User: How can a nanobody grip a sheet where greasy and aromatic side chains lie among charged arginines? The target is a YokE-like PH domain-containing protein from Paenisporosarcina.

Target: MNKEQHAMIVYTEVERKIDFYYKLQKIATHHELTITSENVTTARTKFTLNQVLDVSYRPFSSEAGILYLHTNQGVFPFNIHSNPQTFIDTFRSFK

Starting nanobody: EVQLVESGGGLVQAGGSLRLSCVASGITSDSETMAWYRQPPGNERDWVATIAFDITFYADSVKGRFTVSRDNAKNTLYLQMNSLEPEDTATYYCWDYEYQIWGQGTLVTVSS

The two are predicted to dock like this:
């Protein structure tokens, strides 16, 4: 039987809050972006694989960049600090 | 308080143009990803266009006709809509990804 196949990449999300003194606070947290043959899952949303039309990557240094999920619900950015090639290759293998 | 206020909607003939504005009130200039969505009458909200940093993305249905841009000095997101079709009739909403907030919407009606 087919076993779940997946890849994972960690991304940083910056939560923005206005504190008691009306000052902007930025809190960074780490989350997983995962892919299986059925789904692409983020901290906020679980997309079916069909909803994700493309995955692209824009580096801004040798170790950091932005991975974009192109979906029928919009384009969503993910700040990553690792090489996304395995994640992208895995996505391509399911299409 | 952080608010988004859309304006610029109205009635326009097919083939015409409109420019929508979305003014961010109380937001600093740190928002990187903003988008336009639209809700046609009786339908779900559909994605239209996104600007992330200085990179723009468009739904296939609006490519070549719509342009998203922003003026950070004015904290304003724009949607230039050209070659409008009756199928573009919808309430258009501004969305800020980093703050996870919606505007109230502005109605665009395209008559044939």
């Amino acid at each position: 039987m087919n076993k779940e196949q997946h890849a994972m990449i960690v991304y940083t999300e910056v939560e923005r809050k206005i504190d008691f003194y009306y000052k902007l606070q930025k809190i960074a947290t780490h989350h997983e972006l995962t892919i299986t043959s059925e789904n692409v899952t983020t901290a906020r949303t679980k997309f079916t694989l069909n909803q994700v039309l493309d995955v692209s990557y824009r580096p801004f240094s040798s170790e950091a960049g932005i991975l974009y999920l192109h979906t029928n619900q919009g384009v969503f950015p993910f700040n990553i600090h690792s090489n996304p090639q395995t994640f992208i290759d895995t996505f391509r293998s399911f299409k | 308080e952080v608010q988004l206020v859309e304006s610029g909607g109205g009635l326009v003939q097919a083939g015409g143009s409109l420019r929508l504005s979305c003014v961010a009130s109380g937001i600093t200039s740190d928002s990187e990803t903003m988008a336009w969505y639209r809700q046609p009458p009786g339908n779900e909200r559909d994605w239209v266009a996104t600007i992330a940093f200085d990179i723009t993305f468009y739904a296939d249905s609006v490519k070549g006709r719509f342009t998203v841009s922003r003026d950070n000095a004015k904290n304003t997101l724009y949607l230039q809509m050209n070659s409008l079709e009756p199928e573009d009739t919808a309430t258009y909403y501004c969305w800020d990804y980093e703050y996870q907030i919606w505007g109230q919407g502005t109605l665009v009606t395209v008559s044939s």

Model: It has to cover the greasy patches while leaving the charges access to water or polar partners. All structures and outcomes here are computed, not measured. Numbering is sequential along each chain, without an antibody scheme. Each variant is compared with the template, the best design so far.

User: What does Y97F/Y99R do? In CDR3, Tyr97 rests on target Phe76 and Pro77, and Tyr99 on target Arg16.

Model: It comes out far behind in the prediction, with no reliable binding geometry. Arg99 may repel the target's arginine.

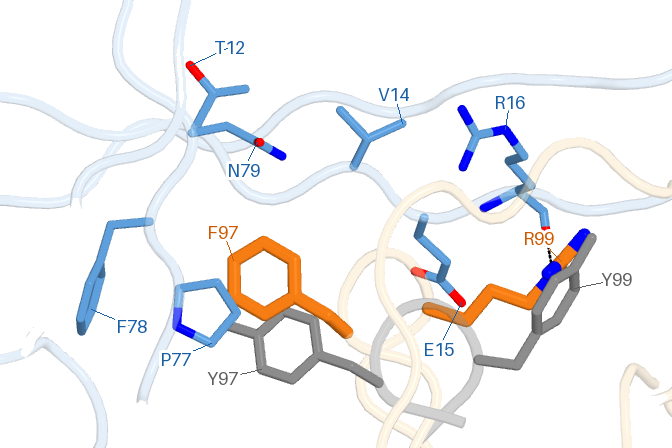
Y97F/Y99R near target Arg16 and Pro77, with old side chains gray, new ones orange and target residues blue. These views use one predicted model apiece and draw its polar contacts as dashes; some don't hold up in repeat predictions, and the text doesn't count them.

User: And D30F/Y99S? Asp30 in CDR1 forms salt bridges with target Arg16 and Lys26, while Tyr99 lies against Arg16.

Model: A much weaker binder is expected, and its placement is uncertain. Removing both a charge and a ring probably leaves target Arg16 poorly partnered.

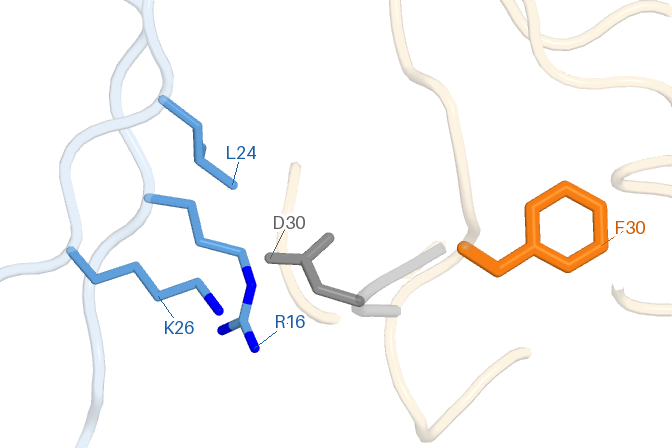
D30F overlaid on the template's pose, near target Arg16, Leu24 and Lys26.

User: What about A52V/Y99W? Ala52 in CDR2 touches target Tyr68, and Tyr99 touches target Arg16.

Model: This comes out ahead in the prediction and becomes the template. Both keep their partners, while Val52 adds target Pro77 and Trp99 adds target Ile18 and Leu24. Covering more nonpolar surface likely helps, though the credit cannot be divided.

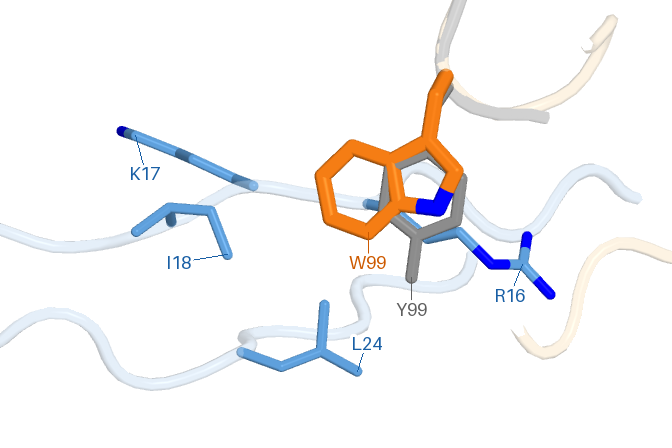
Y99W beside target Arg16, Ile18 and Leu24.

User: How does E98D/Q100L fare? In CDR3, Glu98 leans on target Arg16 and Gln100 on target Arg44.

Model: The prediction puts it far behind. Both contacts persist, and Asp98 even gains a salt bridge to Arg16, but Trp99 loses target Ile18. That loss, or leucine's inability to hydrogen-bond with arginine, may outweigh the new ion pair.

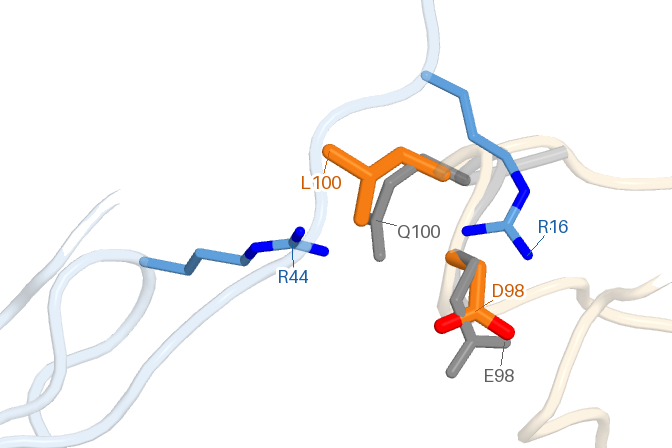
E98D/Q100L with target Arg16 and Arg44.

User: What of V52W/Q100Y? Val52 sits against target Tyr68 and Pro77, and Gln100 against target Arg44.

Model: It is expected to bind far more weakly, and no dependable arrangement emerges. Tryptophan may be too bulky for valine's space.

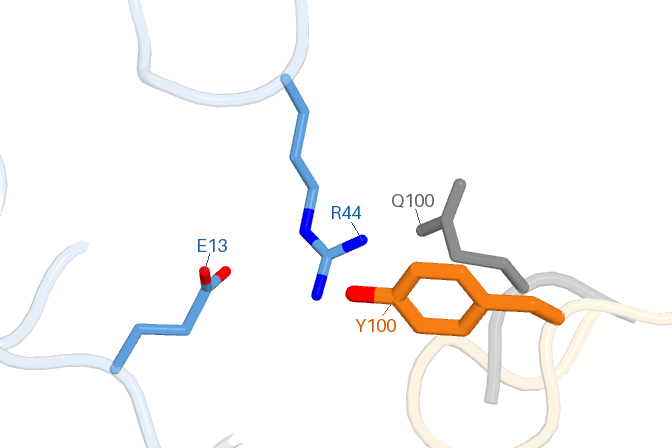
Q100Y superimposed on the template's pose, near target Glu13 and Arg44.

User: And D30F/F57S? Besides its salt bridges, Asp30 makes a backbone hydrogen bond with target Arg16. Phe57 in CDR2 covers target Tyr68, His70 and Val75.

Model: This falls far behind in the prediction, without a trustworthy fit. Losing both charge pairing and aromatic cover is a plausible cause.

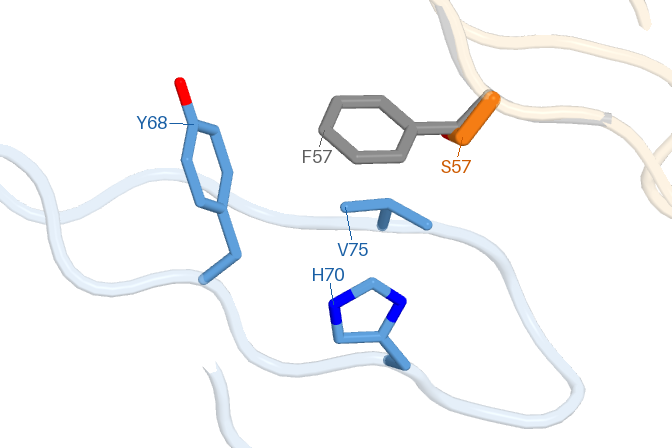
F57S overlaid on the template's pose, by target Tyr68, His70 and Val75.

User: What happens with D30Q/Y97D? Asp30 pairs with target Arg16 and Lys26. Tyr97 now hydrogen-bonds to target Glu13 and touches target Arg44 and Phe76.

Model: Predicted binding is much weaker, and the docking is unsettled. Glutamine cannot form salt bridges, and Asp97 may repel target Glu13.

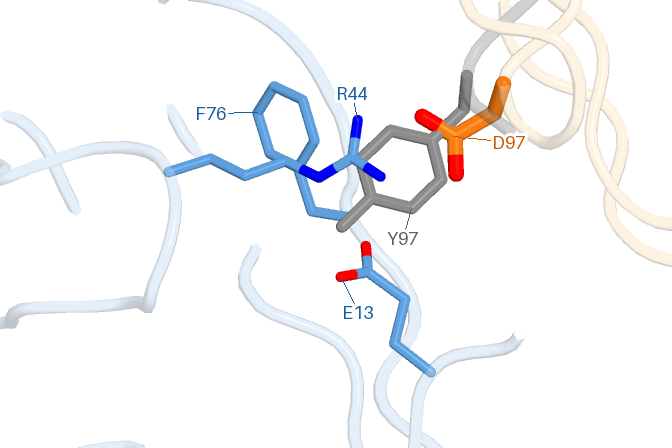
Y97D near target Glu13, Arg44 and Phe76.

User: How about V52M/I55D? Val52 meets target Tyr68 and Pro77, and Ile55 in CDR2 lies along target Arg58.

Model: It lands far behind in the prediction, with no convincing complex. Methionine may crowd the site, or Arg58 may be better served by a nonpolar neighbor along its carbon chain.

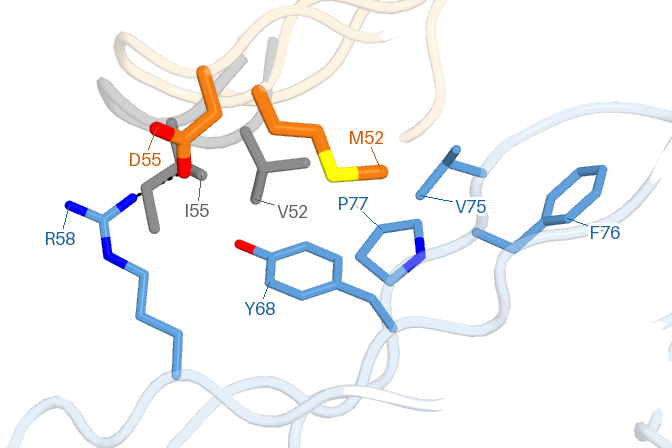
V52M/I55D among target Arg58, Tyr68 and Pro77.

User: And D30Y/V52T, replacing the partner of target Arg16 and Lys26 and the valine on target Tyr68 and Pro77?

Model: Expect a far weaker binder, which the model cannot place securely. Threonine resembles valine in shape but brings a hydroxyl to a greasy contact, which may compound the loss of Asp30's charge.

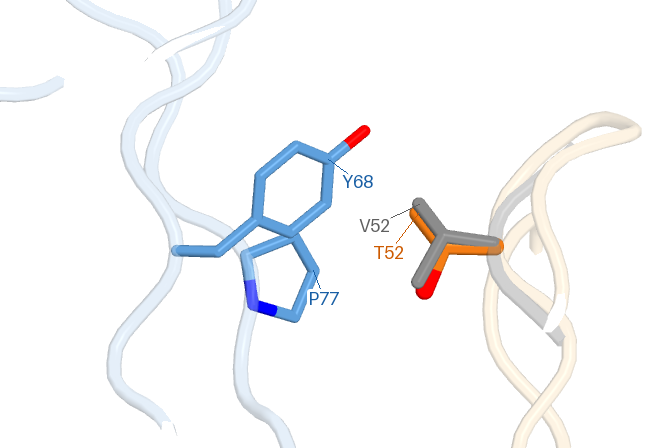
V52T superimposed on the template's pose, beside target Tyr68 and Pro77.

User: What does T33D/I55K do? Thr33 in CDR1 touches target Pro77, and Ile55 touches target Arg58.

Model: It comes out far behind in the prediction, and the nanobody docks differently. Asp33 forms a salt bridge with target Arg58 and a hydrogen bond with target Tyr68, while Lys55 only grazes target Asp54. The new bonds apparently cannot make up for the original fit.

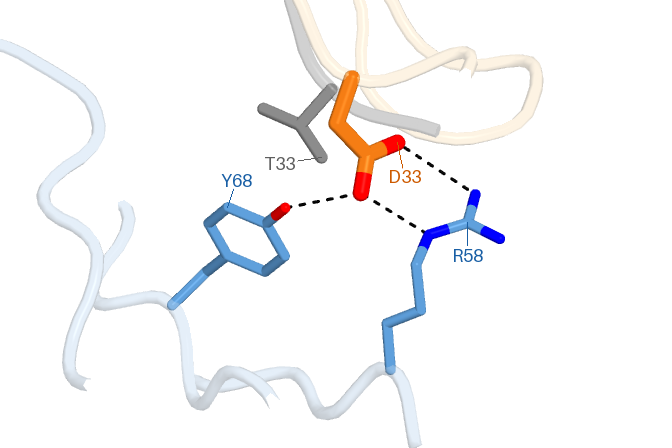
T33D with target Arg58 and Tyr68, the old binder laid onto the new pose.

User: What about I27L/D30R? Ile27 in CDR1 contacts target Ile18, and Asp30 pairs with target Arg16 and Lys26.

Model: This is expected to be a weaker binder. Leu27 finds no consistent partner, and Arg30 keeps the backbone hydrogen bond but loses both salt bridges. A positive charge probably suits that positive patch poorly.

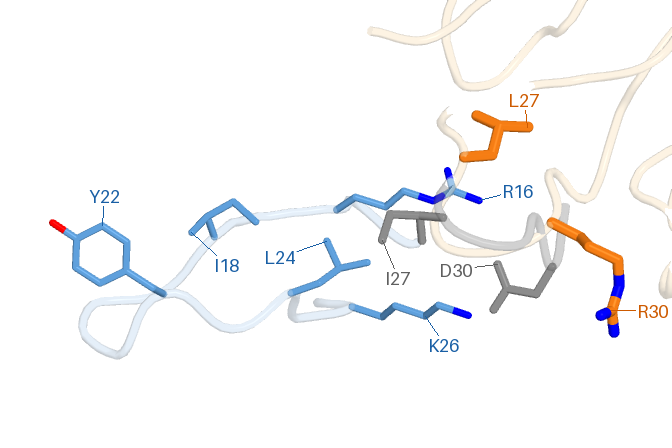
I27L/D30R near target Arg16, Ile18 and Lys26.

User: And D30I/T33S? Asp30 has those same partners, and Thr33 rests on target Pro77.

Model: The prediction leaves it far behind, with its position unresolved. Losing a carboxylate and a methyl group could loosen both contacts.

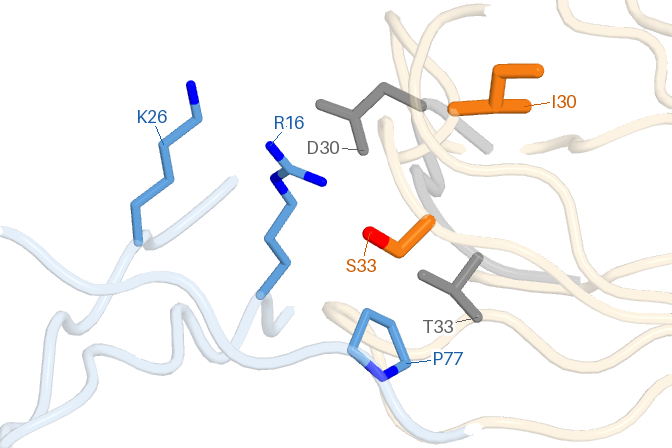
D30I/T33S with target Arg16, Lys26 and Pro77.

User: How does Y97N/E98Y fare? Tyr97 reaches target Glu13, Arg44 and Phe76, while Glu98 adjoins target Arg16.

Model: Much weaker binding is predicted, with no credible docking. The pair removes a ring from one position and an acid from beside the target's arginine, and either could matter.

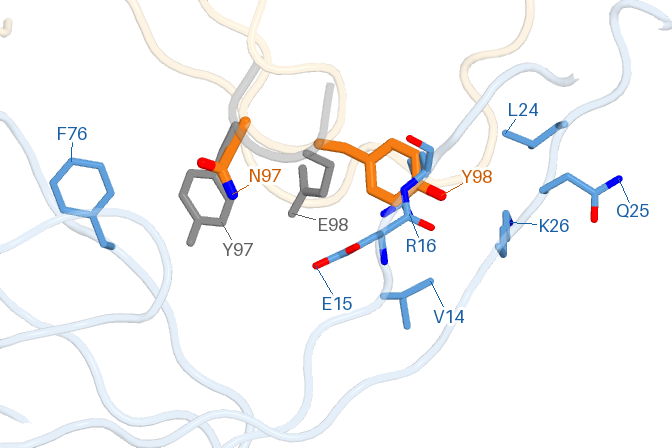
Y97N/E98Y overlaid on the template's pose, near target Arg16 and Phe76.

User: What of T33P/F53S? Thr33 touches target Pro77, and Phe53 in CDR2 touches target Ile66.

Model: It trails far behind in the prediction, and its orientation is doubtful. Proline may distort the binder's backbone, and serine offers little to cover an isoleucine.

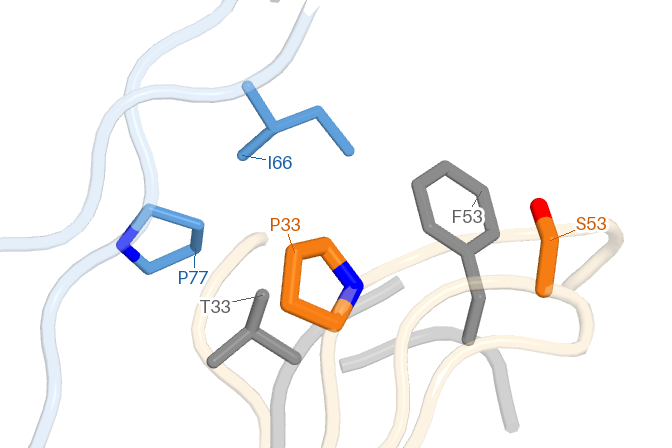
T33P/F53S beside target Ile66 and Pro77.

User: And F53Y/Y97H? Phe53 lies on target Ile66, and Tyr97 engages target Glu13, Arg44 and Phe76.

Model: A stronger binder is expected, so this becomes the template. Tyr53 keeps Ile66 and adds target Phe60, while His97 trades tyrosine's partners for target Pro77. Broader aromatic contact may explain the gain, and the Glu13 hydrogen bond seems dispensable.

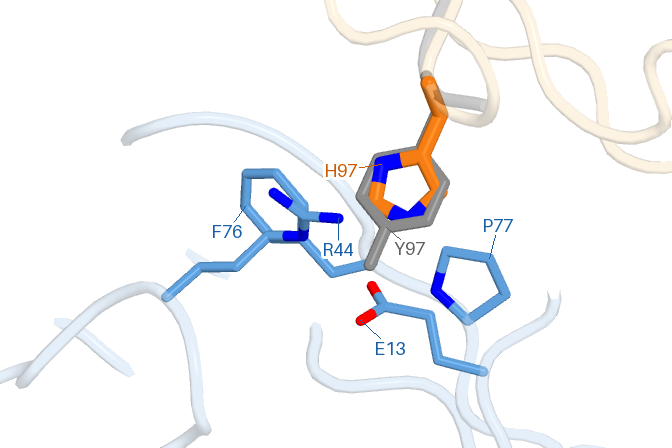
Y97H among target Glu13, Arg44, Phe76 and Pro77.

User: What does D30E/E98H do? Asp30 still pairs with target Arg16 and Lys26, and Glu98 sits against Arg16.

Model: It comes out far behind in the prediction. Glu30 makes no lasting contact, and His98 hydrogen-bonds to the backbone of target Val14. Binder Ser29 gains a hydrogen bond to target Arg16, but Trp99 loses target Leu24. Keeping the charge at position 30 seems insufficient, perhaps because length matters too.

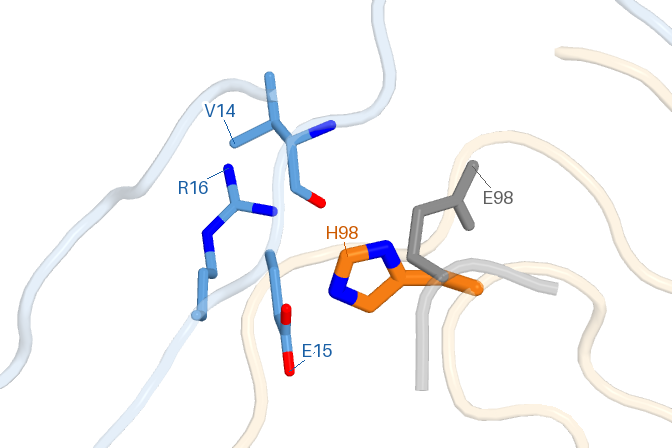
E98H near target Val14, Glu15 and Arg16.

User: How about I27L/T28I in CDR1? Ile27 now touches target Leu24, and Thr28 has no regular partner.

Model: This comes out ahead in the prediction and becomes the template. Leu27 meets target Ile18, while Ile28 also lacks a regular partner, so the contacts hardly explain the gain. It does suggest that D30R caused the earlier setback with I27L, although the template differed.

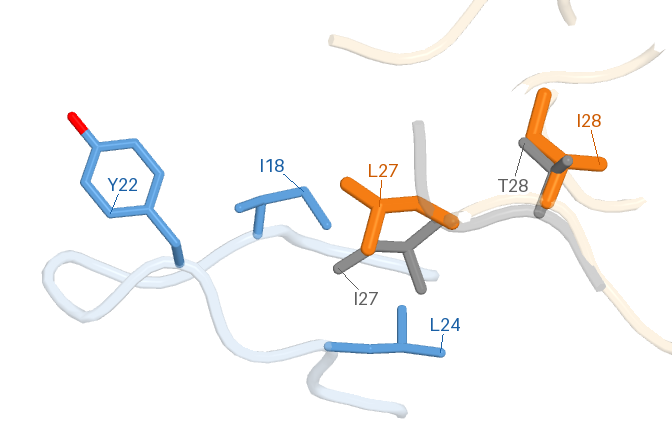
I27L/T28I near target Ile18, Tyr22 and Leu24.

User: Which design is best overall?

Model: The one combining A52V/Y99W, F53Y/Y97H and I27L/T28I. It has a confidently modelled interface and is expected to bind far more strongly than the starting nanobody.

Final nanobody: EVQLVESGGGLVQAGGSLRLSCVASGLISDSETMAWYRQPPGNERDWVATIVYDITFYADSVKGRFTVSRDNAKNTLYLQMNSLEPEDTATYYCWDHEWQIWGQGTLVTVSS

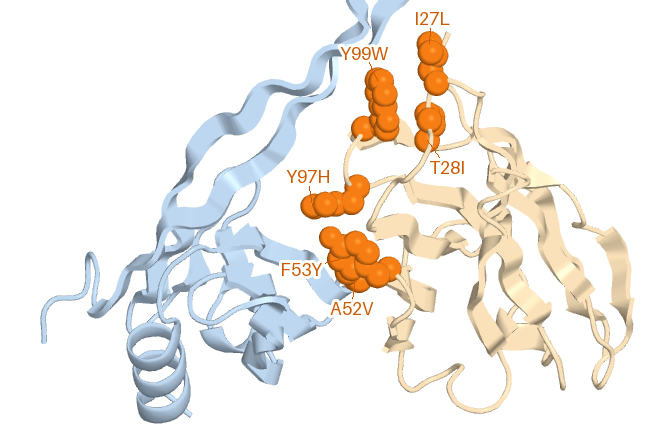
The whole final complex, target pale blue and binder pale orange, with side chains that differ from the start as orange spheres.

User: So what does this target want from a binder?

Model: The predictions favor broad nonpolar and aromatic cover, although replacements came in pairs, so individual preferences are inferred. Binder Trp99 spans target Arg16, Ile18 and Leu24, with Leu27 also on Ile18. Compact, nonpolar Val52 suits target Tyr68, and Ile55 lies along target Arg58. Rings at binder positions 53 and 57 cover target Phe60 and Ile66, and Tyr68, His70 and Val75, respectively. Binder Thr33 and His97 meet target Pro77. In the framework, untouched throughout, Trp47 covers target residues 73 to 75 and Tyr37 hydrogen-bonds to the backbone of target Gln73.

Among polar residues, the predictions favor keeping binder Glu98 by target Arg16 and Gln100 hydrogen-bonded to target Arg44. They also favor Asp30: every variant replacing it falls behind, though its salt bridges are not among the final design's contacts. They disfavor positive charge near target Arg16, long or bulky side chains at binder position 52, serine in place of the contacting rings, and new salt bridges that come at the cost of the existing fit.